DUF4279 domain-containing protein (Cyanobacteriota): nanobody binder notes

The target was a DUF4279 domain-containing protein from Cyanobacteriota, and the binder was a nanobody; residues are numbered sequentially along each chain shown.

Target: MDKINEIYAYFRLSGVDLDPDEITAKVGIEPTETWKTGDLIIRPKGRRVTRKFSLWKVKSKLDPLGELDPTEVLDLHVESVFEQLEPGWESLVKICRDYDALICGVVYVYTDMPAICLTKENIKKISELNAGIDIDVYARIKE

Starting nanobody: EVQLVESGGGVVQPGGSLRLSCVASRILSEFSIMAWYRQTPGNQRDWLATIAGFGRQFYADSVKGRFTVSRDNAKNTVYLQMNSLRPEDTALYYCRDLQRGYWGQGTLVTVSS

A model of the two together, with the target as the first chain:
């Protein structure tokens, strides 16, 4: 099996005073991951740090597309995020005014560097959420 | 949790056409991502086509120009229109929900003279 690039996307809301349980209740959507300001993180080798802000996150769910052109894969992950957000869209649009909203893409490059593309339709939906776009690209994975 | 039911398979002559249907038990929307696969005897399932947001379509090289994927969200149904069929298109055809990872039971297409 040929190695392929790994791509996913997620929506996140963040804010120092954001309460993830309140967001879930208002939007009616279960998040993939949450944390609160001040939560303890134990890093490798036991180093302790705390979260600087609260987060409410919904990650894409999309099976690999086989030999599909990788230049369009990120956009499909964004659509997977939108599919999950759709039931609470109107509430989420209102809530996004009060917090830092982002659509995030994550790309791990194992083969050729993919093009990063978003369709006009998905850009319109991002704009409805008053969200920014943040794309992290990892072209080499350190040991 | 999601049920997918394919239909429309059958026996057809080379050069003929068939339209397959896949009815989903969940509500499909413009954000739904659905795909068609096929499996020939003794082989793994091969991806054929995907329909994604706002009617965007993706095809494997082997079926480009002959197969068309489409969707009717009001009927929770995805279609595969297959034209210019060849004997090598004989297979069990599956629908898949790429966001939930579910498969249908398959519908058999036989292309023979």
């Amino acid at each position: 099996m040929d190695k392929i690039n790994e791509i996913y996307a997620y929506f996140r809301l963040s804010g120092v005073d954001l309460d993830p349980d309140e967001i879930t209740a208002k939007v009616g959507i279960e998040p993939t991951e949450t944390w609160k300001t001040g939560d303890l993180i134990i890093r490798p080798k036991g180093r302790r740090v705390t979260r600087k802000f609260s987060l409410w996150k919904v990650k894409s769910k999309l099976d690999p597309l086989g030999e599909l052109d990788p230049t369009e894969v990120l956009d499909l992950h964004v659509e997977s995020v939108f599919e999950q957000l759709e039931p609470g869209w109107e509430s989420l649009v209102k809530i996004c005014r009060d917090y830092d909203a982002l659509i995030c893409g994550v790309v791990y490059v194992y083969t050729d560097m993919p093009a990063i593309c978003l369709t006009k339709e998905n850009i319109k939906k991002i704009s409805e959420l008053n969200a920014g776009i943040d794309i992290d690209v990892y072209a080499r994975i350190k040991e | 949790e999601v049920q997918l039911v394919e239909s429309g398979g059958g026996v057809v002559q080379p050069g003929g056409s068939l339209r397959l249907s896949c009815v989903a038990s969940r509500i499909l929307s413009e954000f739904s991502i659905m795909a068609w696969y096929r499996q020939t005897p003794g082989n793994q399932r091969d991806w054929l086509a995907t329909i994604a947001g706002f009617g965007r379509q993706f095809y494997a090289d082997s079926v480009k120009g002959r197969f068309t994927v489409s969707r009717d969200n009001a009927k929770n149904t995805v279609y595969l229109q297959m034209n210019s069929l060849r004997p090598e298109d004989t297979a069990l055809y599956y629908c898949r929900d790429l966001q939930r990872g579910y498969w249908g039971q398959g519908t058999l297409v036989t292309v023979s003279s």

All structures and outcomes here are computed, not measured: they are in silico predictions of binding, drawn from a model's own confidence in the interface.

The first mutant carried S29I, a mutation in CDR1 of the binder. Against the template (the best design so far, here the starting one), the S29I mutant was predicted to lose heavily on affinity. In the template, the binder's S29 hydrogen-bonded to the target's E86. With I29 the model did not settle on a confident placement, so there were no new contacts to compare. Isoleucine cannot make a side-chain hydrogen bond, which probably counted against it beside an acidic residue. The template stayed as it was.

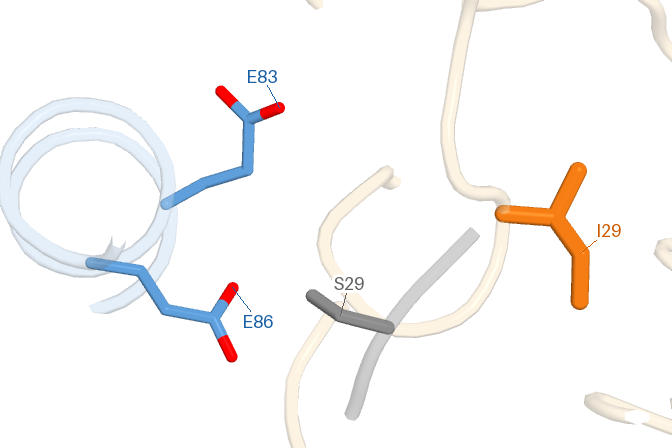
S29I in close-up, laid onto the earlier design's pose, with the old side chain in gray, the new one in orange and the target's E83 and E86 in blue. These views use one predicted model apiece and draw its polar contacts as dashes; the description keeps to bonds found in a majority of the models.

The next mutant combined two CDR3 mutations, Q99N and G101K. Variant Q99N/G101K on the binder: predicted affinity increased greatly relative to the template. Q99 had packed against the target's S80 and E83, whereas N99 hydrogen-bonded to both and to the backbone of S80. G101 had made only slight contact with D63; K101 hydrogen-bonded to the backbone of K61. Elsewhere, S32 gained a hydrogen bond to E83, while R56 lost its salt bridge with E72. The new polar contacts probably helped, but the two mutations were not separated. This mutant became the template.

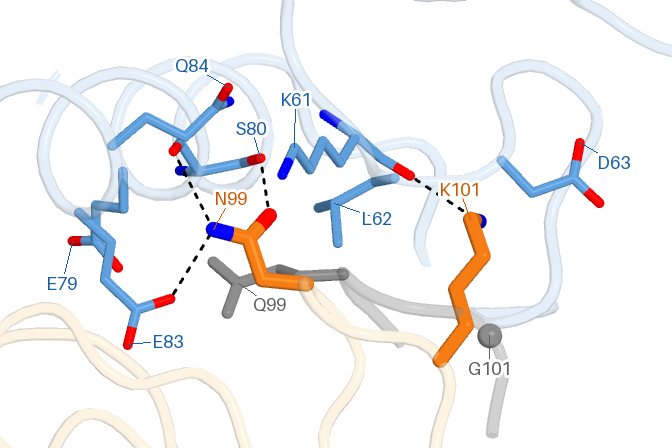
Q99N/G101K in close-up, with the target's K61, L62, D63, E79, S80, E83 and Q84.

Four mutations followed together: E30R and F31M in CDR1, with F54N and F58I in CDR2. For the binder in complex with the target, the E30R/F31M/F54N/F58I mutant was a strongly affinity-reducing change by prediction. In the template, E30 formed a salt bridge with the target's K125, F31 packed against F82, E83, E86 and K125, F54 against E121, and F58 against L76. The mutant had no reliable modelled pose. Replacing E30 with arginine put a positive charge where a negative one had paired with a lysine, a likely liability, though the share of each mutation is unknown. The template was kept.

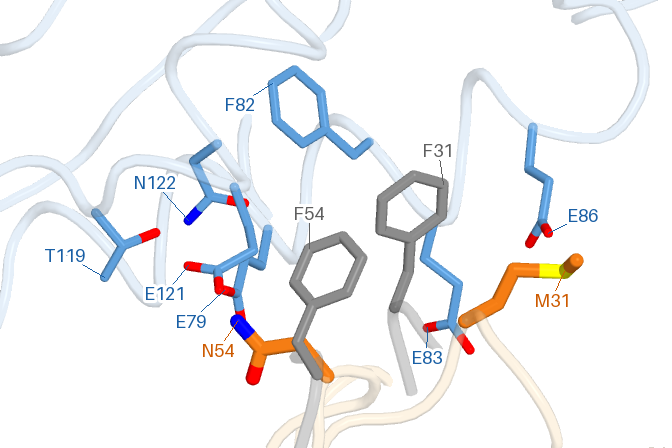
F31M and F54N in close-up, laid onto the earlier design's pose, with the target's E79, F82, E83, E86, T119, E121 and N122.

F58L then changed a single CDR2 residue. Against the template, the F58L mutant was predicted to win on affinity, by a clear margin. Both F58 and L58 packed against the target's L76, so the hydrophobic character of the contact was preserved with a smaller, non-aromatic side chain. The only other listed change was a loss, that of I33 packing on L62. The contacts therefore do not explain the gain. L58 was carried forward in the new template.

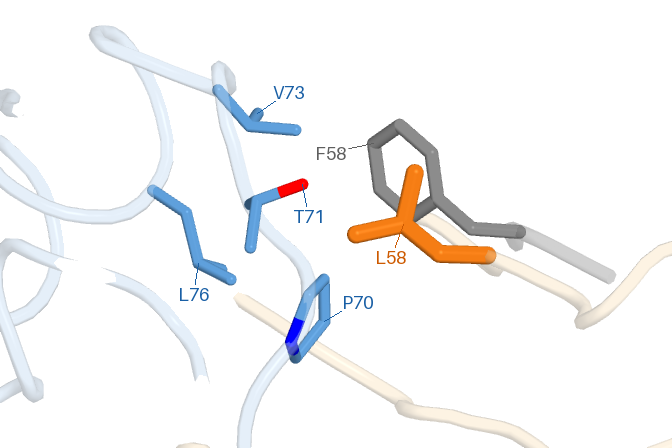
F58L in close-up, with the target's P70, T71, V73 and L76.

The following mutant joined T50V and G55N in CDR2 to L98E and R100K in CDR3. Variant T50V/G55N/L98E/R100K on the binder: predicted affinity increased clearly relative to the template. T50 had barely met the target's P70, while V50 packed against L65. Residue 55 made no steady contact before or after. At position 98, leucine had packed on L62 and glutamate now packed on L65. R100 lost its salt bridge with E83 on becoming lysine, and Y37 lost its contacts with L68 and D69. In return, W47 packed on L65 and L68, and I33 on L62. The added hydrophobic packing may have outweighed the lost polar contacts, but no single mutation can be credited. All four entered the template.

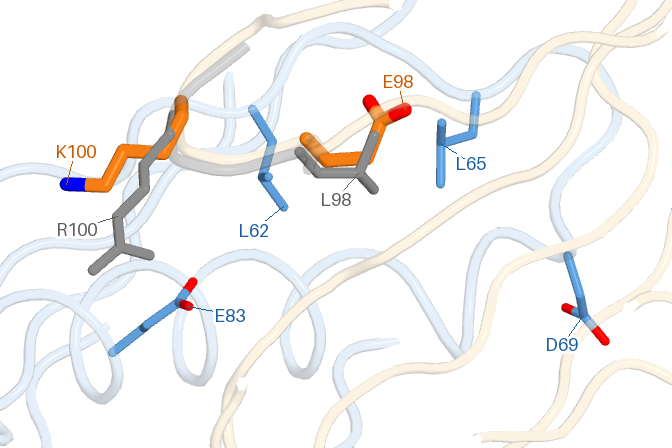
L98E and R100K in close-up, with the target's L62, L65, D69 and E83.

S29H in CDR1 was then paired with G53Y in CDR2. For the binder in complex with the target, the S29H/G53Y mutant was predicted to be a strongly affinity-reducing change. H29 lost the hydrogen bond that S29 had made to the target's E86, keeping only marginal contact. Y53 kept the backbone hydrogen bond of G53 to E79 and added packing on E79, E121 and K125. Even so, S32 lost its hydrogen bond to E83 and F54 its packing on K125. The bulk of tyrosine may have disturbed these neighbors, although the pair leaves the cause open. The template did not change.

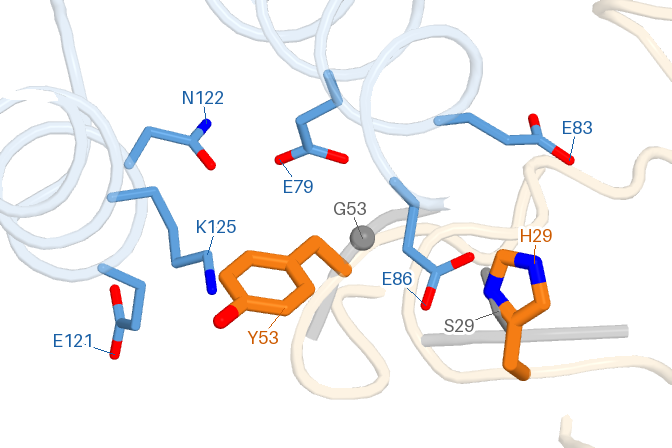
G53Y and S29H in close-up, with the target's E79, E83, E86, E121, N122 and K125.

R56N altered one CDR2 residue. Against the template, the R56N mutant was predicted to lose heavily on affinity. R56 had formed salt bridges with the target's E72 and E79. No trustworthy pose emerged for N56, so its contacts could not be read. Asparagine is polar but uncharged and cannot replace a salt bridge, which probably explains much of the loss. R56 was retained.

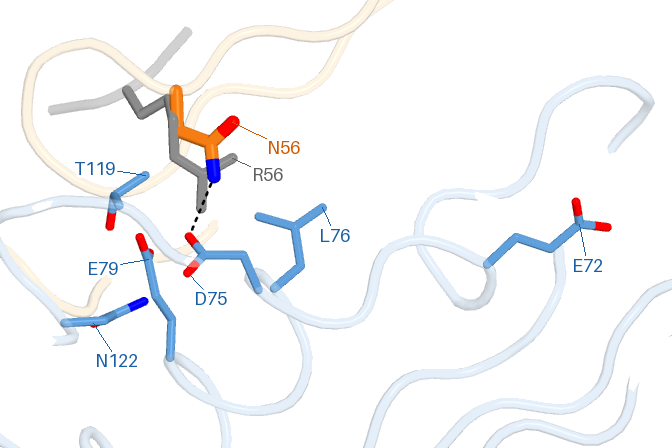
R56N in close-up, with the target's E72, D75, L76, E79, T119 and N122.

N99W placed a large aromatic side chain in CDR3. Variant N99W on the binder: predicted affinity decreased relative to the template, a plain rather than a drastic loss. N99 had hydrogen-bonded to the target's S80 and E83 and to the backbone of S80. W99 packed on E83 and Q84 instead, and I33 lost its packing on L62. Tryptophan's bulk probably did not make up for the lost hydrogen bonds. N99 stayed in the template.

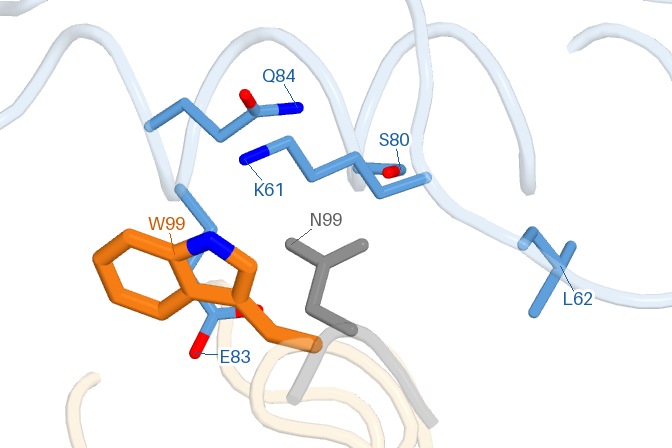
N99W in close-up, with the target's K61, L62, S80, E83 and Q84.

Another four-fold mutant carried I33L in CDR1, F54G and R56K in CDR2, and K101E in CDR3. For the binder in complex with the target, the I33L/F54G/R56K/K101E mutant was a strongly affinity-reducing change in the model. The template had I33 against the target's L62, E79 and S80, F54 against E121 and K125, R56 bridging to E72 and E79, and K101 in a salt bridge with D63 and hydrogen-bonded to the backbone of K61. The mutant's pose was too uncertain to interpret. K101E reversed the charge facing D63, which was likely unfavorable, but the four effects cannot be divided. The template was unchanged.

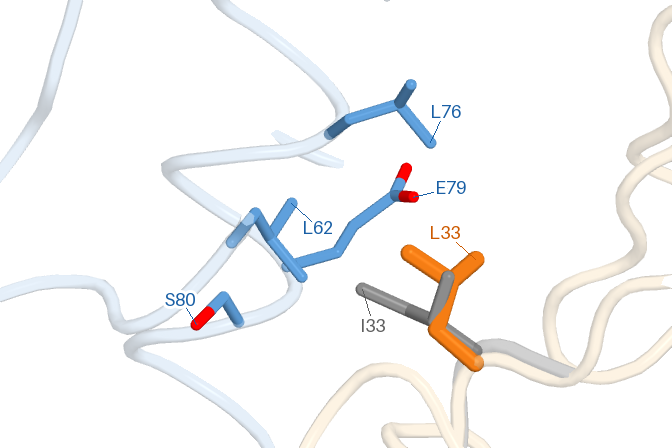
I33L in close-up, laid onto the earlier design's pose, with the target's L62, L76, E79 and S80.

F54L tested a single hydrophobic swap in CDR2. Against the template, the F54L mutant was predicted to lose on affinity, and by a large margin. F54 had packed on the target's E121 and K125, while L54 made no steady contact. R56 shifted too, gaining contacts with D75 and L76 but losing its salt bridge with E79. The smaller leucine, without an aromatic ring, probably could not fill the role of phenylalanine. F54 was kept.

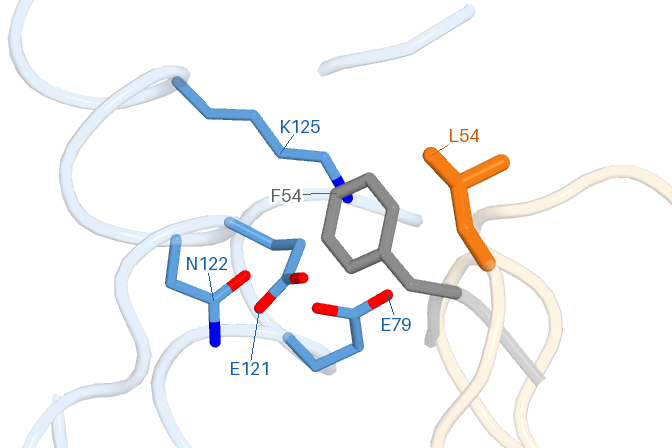
F54L in close-up, with the target's E79, E121, N122 and K125.

S32Q lengthened a polar side chain in CDR1. Variant S32Q on the binder: predicted affinity decreased relative to the template, to a moderate degree. S32 had hydrogen-bonded to the target's E83, whereas Q32 only packed against it, and R26 lost its salt bridge with the same residue. I33 gained a backbone hydrogen bond to E83, and R56 picked up contacts with E72 and D75. The larger glutamine may have crowded the polar contacts around E83. S32 remained in the template.

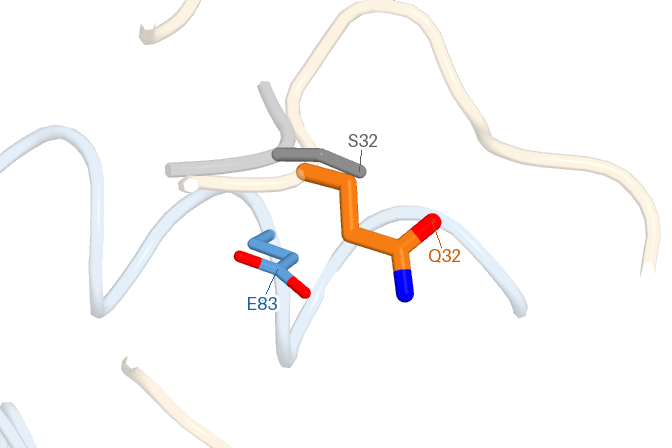
S32Q in close-up, with the target's E83.

I33L, seen earlier only in company, was now made alone in CDR1. For the binder in complex with the target, the I33L mutant was predicted to be an affinity-neutral change. I33 had packed on the target's L62, E79 and S80; L33 packed on L62, L76 and S80. N99 lost its hydrogen bond to the backbone of S80 but gained packing on E83. The two side chains are alike in size and hydrophobicity, which fits the tie. With no predicted advantage, L33 was not adopted.

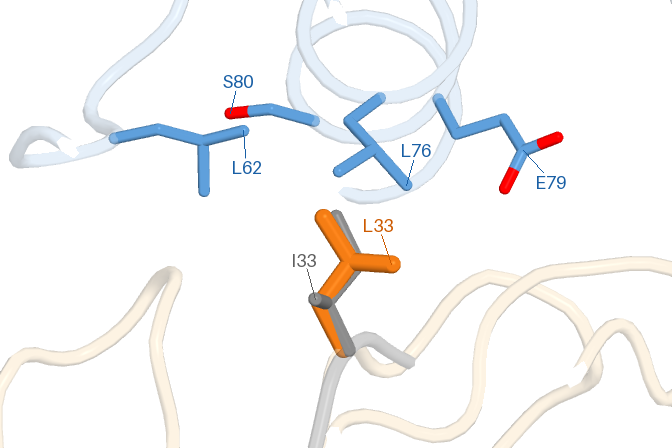
I33L in close-up, with the target's L62, L76, E79 and S80.

L58Y returned an aromatic ring to position 58 in CDR2. Against the template, the L58Y mutant was predicted to lose heavily on affinity. Y58 packed on the same target residues as L58: L68, E72 and L76. The clearest changes lay nearby, where W47 gained packing on G66 and E67, and R56 exchanged its salt bridge with E72 for one with D75. These contacts do not account for so large a loss. L58 stayed.

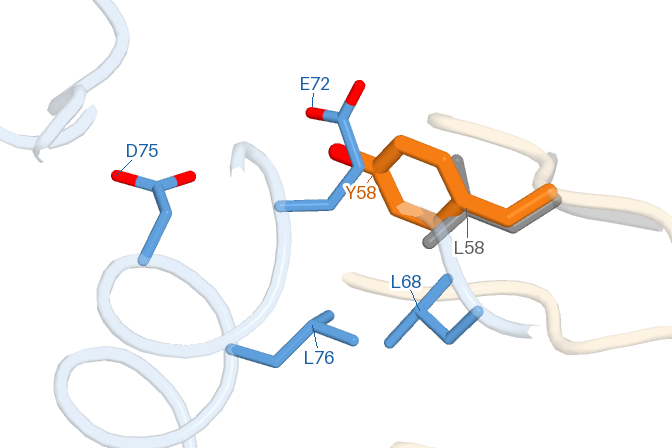
L58Y in close-up, with the target's L68, E72, D75 and L76.

The same L58Y mutation was next combined with N99H in CDR3. Variant L58Y/N99H on the binder: predicted affinity decreased greatly relative to the template. Y58 now packed only on the target's L76. H99 packed on K61, E83 and Q84 but lost the hydrogen bonds N99 had made to S80 and E83. V50 also lost its packing on L65, and R56 its salt bridge with E72. Since L58Y alone had already fared very poorly, the effect of N99H cannot be judged here. The template held.

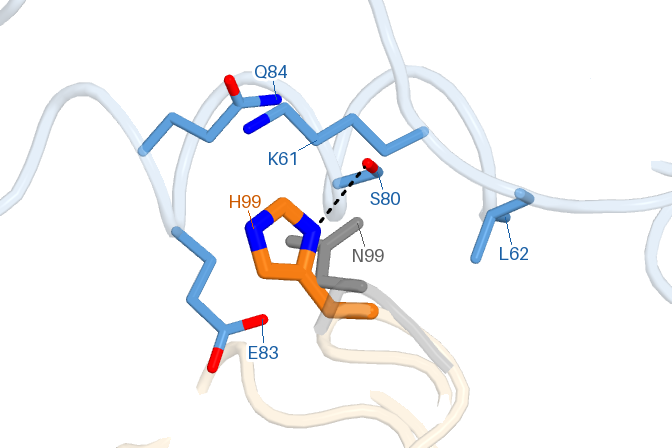
N99H in close-up, with the target's K61, L62, S80, E83 and Q84.

L58N put a small polar side chain at the same CDR2 position. For the binder in complex with the target, the L58N mutant was predicted to be an affinity-reducing change, clear but not extreme. L58 had packed on the target's L68, E72 and L76, and N58 kept only L68. I33 gained packing on L76, W47 on G66 and N99 on E83. Polar asparagine was probably a poor match for a spot lined by two leucines. L58 was kept again.

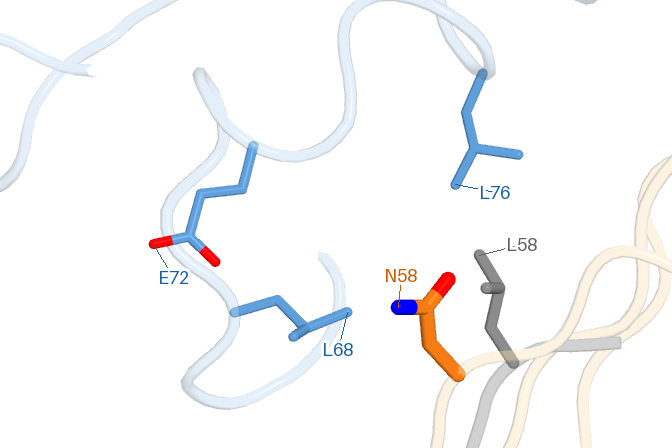
L58N in close-up, with the target's L68, E72 and L76.

A further combination brought together I33V in CDR1, R56K in CDR2, and E98W and N99H in CDR3. Against the template, the I33V/R56K/E98W/N99H mutant was predicted to lose on affinity by a wide margin. The template residues had packed on the target's L62, E79 and S80 (I33) and on L65 (E98), bridged to E72 and E79 (R56), and hydrogen-bonded to S80 and E83 (N99). The model gave no dependable pose for the replacements. Lysine keeps the positive charge of arginine, so charge alone does not explain the result, and no one mutation can be blamed. The template was left alone.

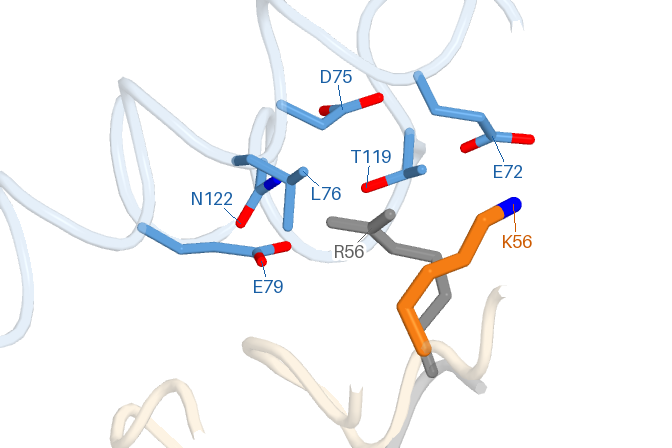
R56K in close-up, laid onto the earlier design's pose, with the target's E72, D75, L76, E79, T119 and N122.

R56L replaced the CDR2 arginine with a hydrophobic residue. Variant R56L on the binder: predicted affinity decreased greatly relative to the template. The salt bridges of R56 with the target's E72 and E79 disappeared, and L56 packed on L76 instead. S32 also lost its hydrogen bond to E83, F54 its packing on K125, and L58 its packing on E72. Leucine's one hydrophobic contact probably could not offset the missing positive charge. R56 was carried on.

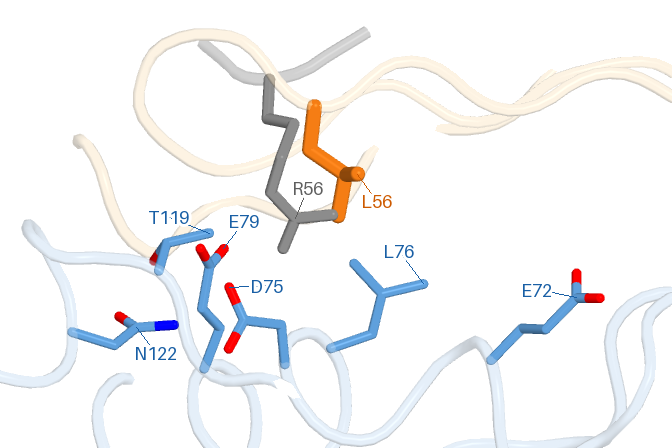
R56L in close-up, with the target's E72, D75, L76, E79, T119 and N122.

R56S in CDR2 was joined to R96H in CDR3. For the binder in complex with the target, the R56S/R96H mutant was predicted to be a strongly affinity-reducing change. R56 had bridged to the target's E72 and E79, and R96 to D63. The model could not place the mutant with confidence. Serine carries no charge, so the bridges of R56 could not have survived, a probable part of the loss; the contribution of R96H is unresolved. Both arginines were retained.

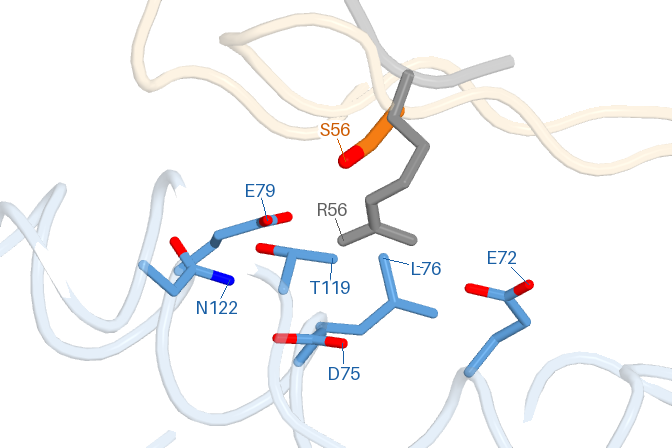
R56S in close-up, laid onto the earlier design's pose, with the target's E72, D75, L76, E79, T119 and N122.

The overall best was the T50V/G55N/L98E/R100K mutant, which also carried Q99N, G101K and F58L from the earlier templates. Its predicted affinity was far above that of the starting nanobody.

Best design: EVQLVESGGGVVQPGGSLRLSCVASRILSEFSIMAWYRQTPGNQRDWLAVIAGFNRQLYADSVKGRFTVSRDNAKNTVYLQMNSLRPEDTALYYCRDENKKYWGQGTLVTVSS

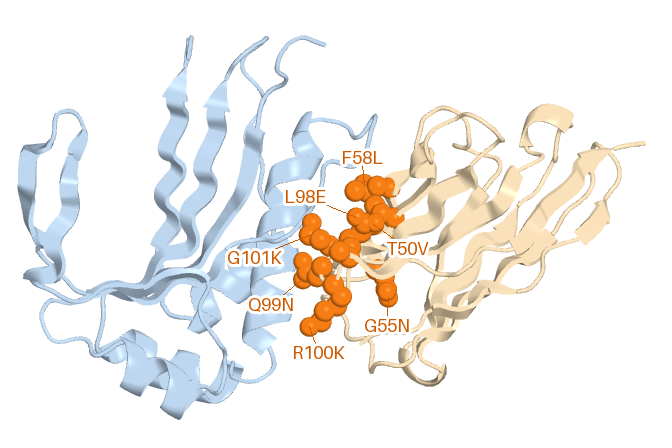
The whole final complex, with the target in pale blue, the binder in pale orange and the side chains that differ from the start as orange spheres.

This target offers a largely acidic surface, with E72, E79, E83, E86 and D63, beside a hydrophobic patch of L62, L65, L68 and L76. The predictions favor a binder that answers both. Arginine at position 56 was the most consistent requirement: asparagine and leucine each failed badly alone, and serine and lysine appeared only in mutants that also failed. R26 and R96 made further salt bridges in the best design, with E83 and D63, but neither was tested alone. K101 suits the area around D63 and K61, although its gain arrived together with N99, and its reversal to glutamate was tried only among other mutations.

Small polar side chains are favored at three positions. S29 outdid isoleucine, S32 outdid glutamine, and N99 outdid tryptophan; histidine at 29 or 99 was seen only in combinations that lost. On the hydrophobic side, position 58 favors leucine over phenylalanine, asparagine and especially tyrosine. Position 33 accepts isoleucine or leucine equally, and position 54 needs phenylalanine rather than leucine. V50 is a reasonable choice against L65, but its own effect was never isolated.

The things to avoid, by these predictions, are removing the positive charge at 56, shrinking F54, and placing an aromatic ring at 58 or 99. New contacts alone are a poor guide: the mutant with Y53 gained packing and still fell far behind.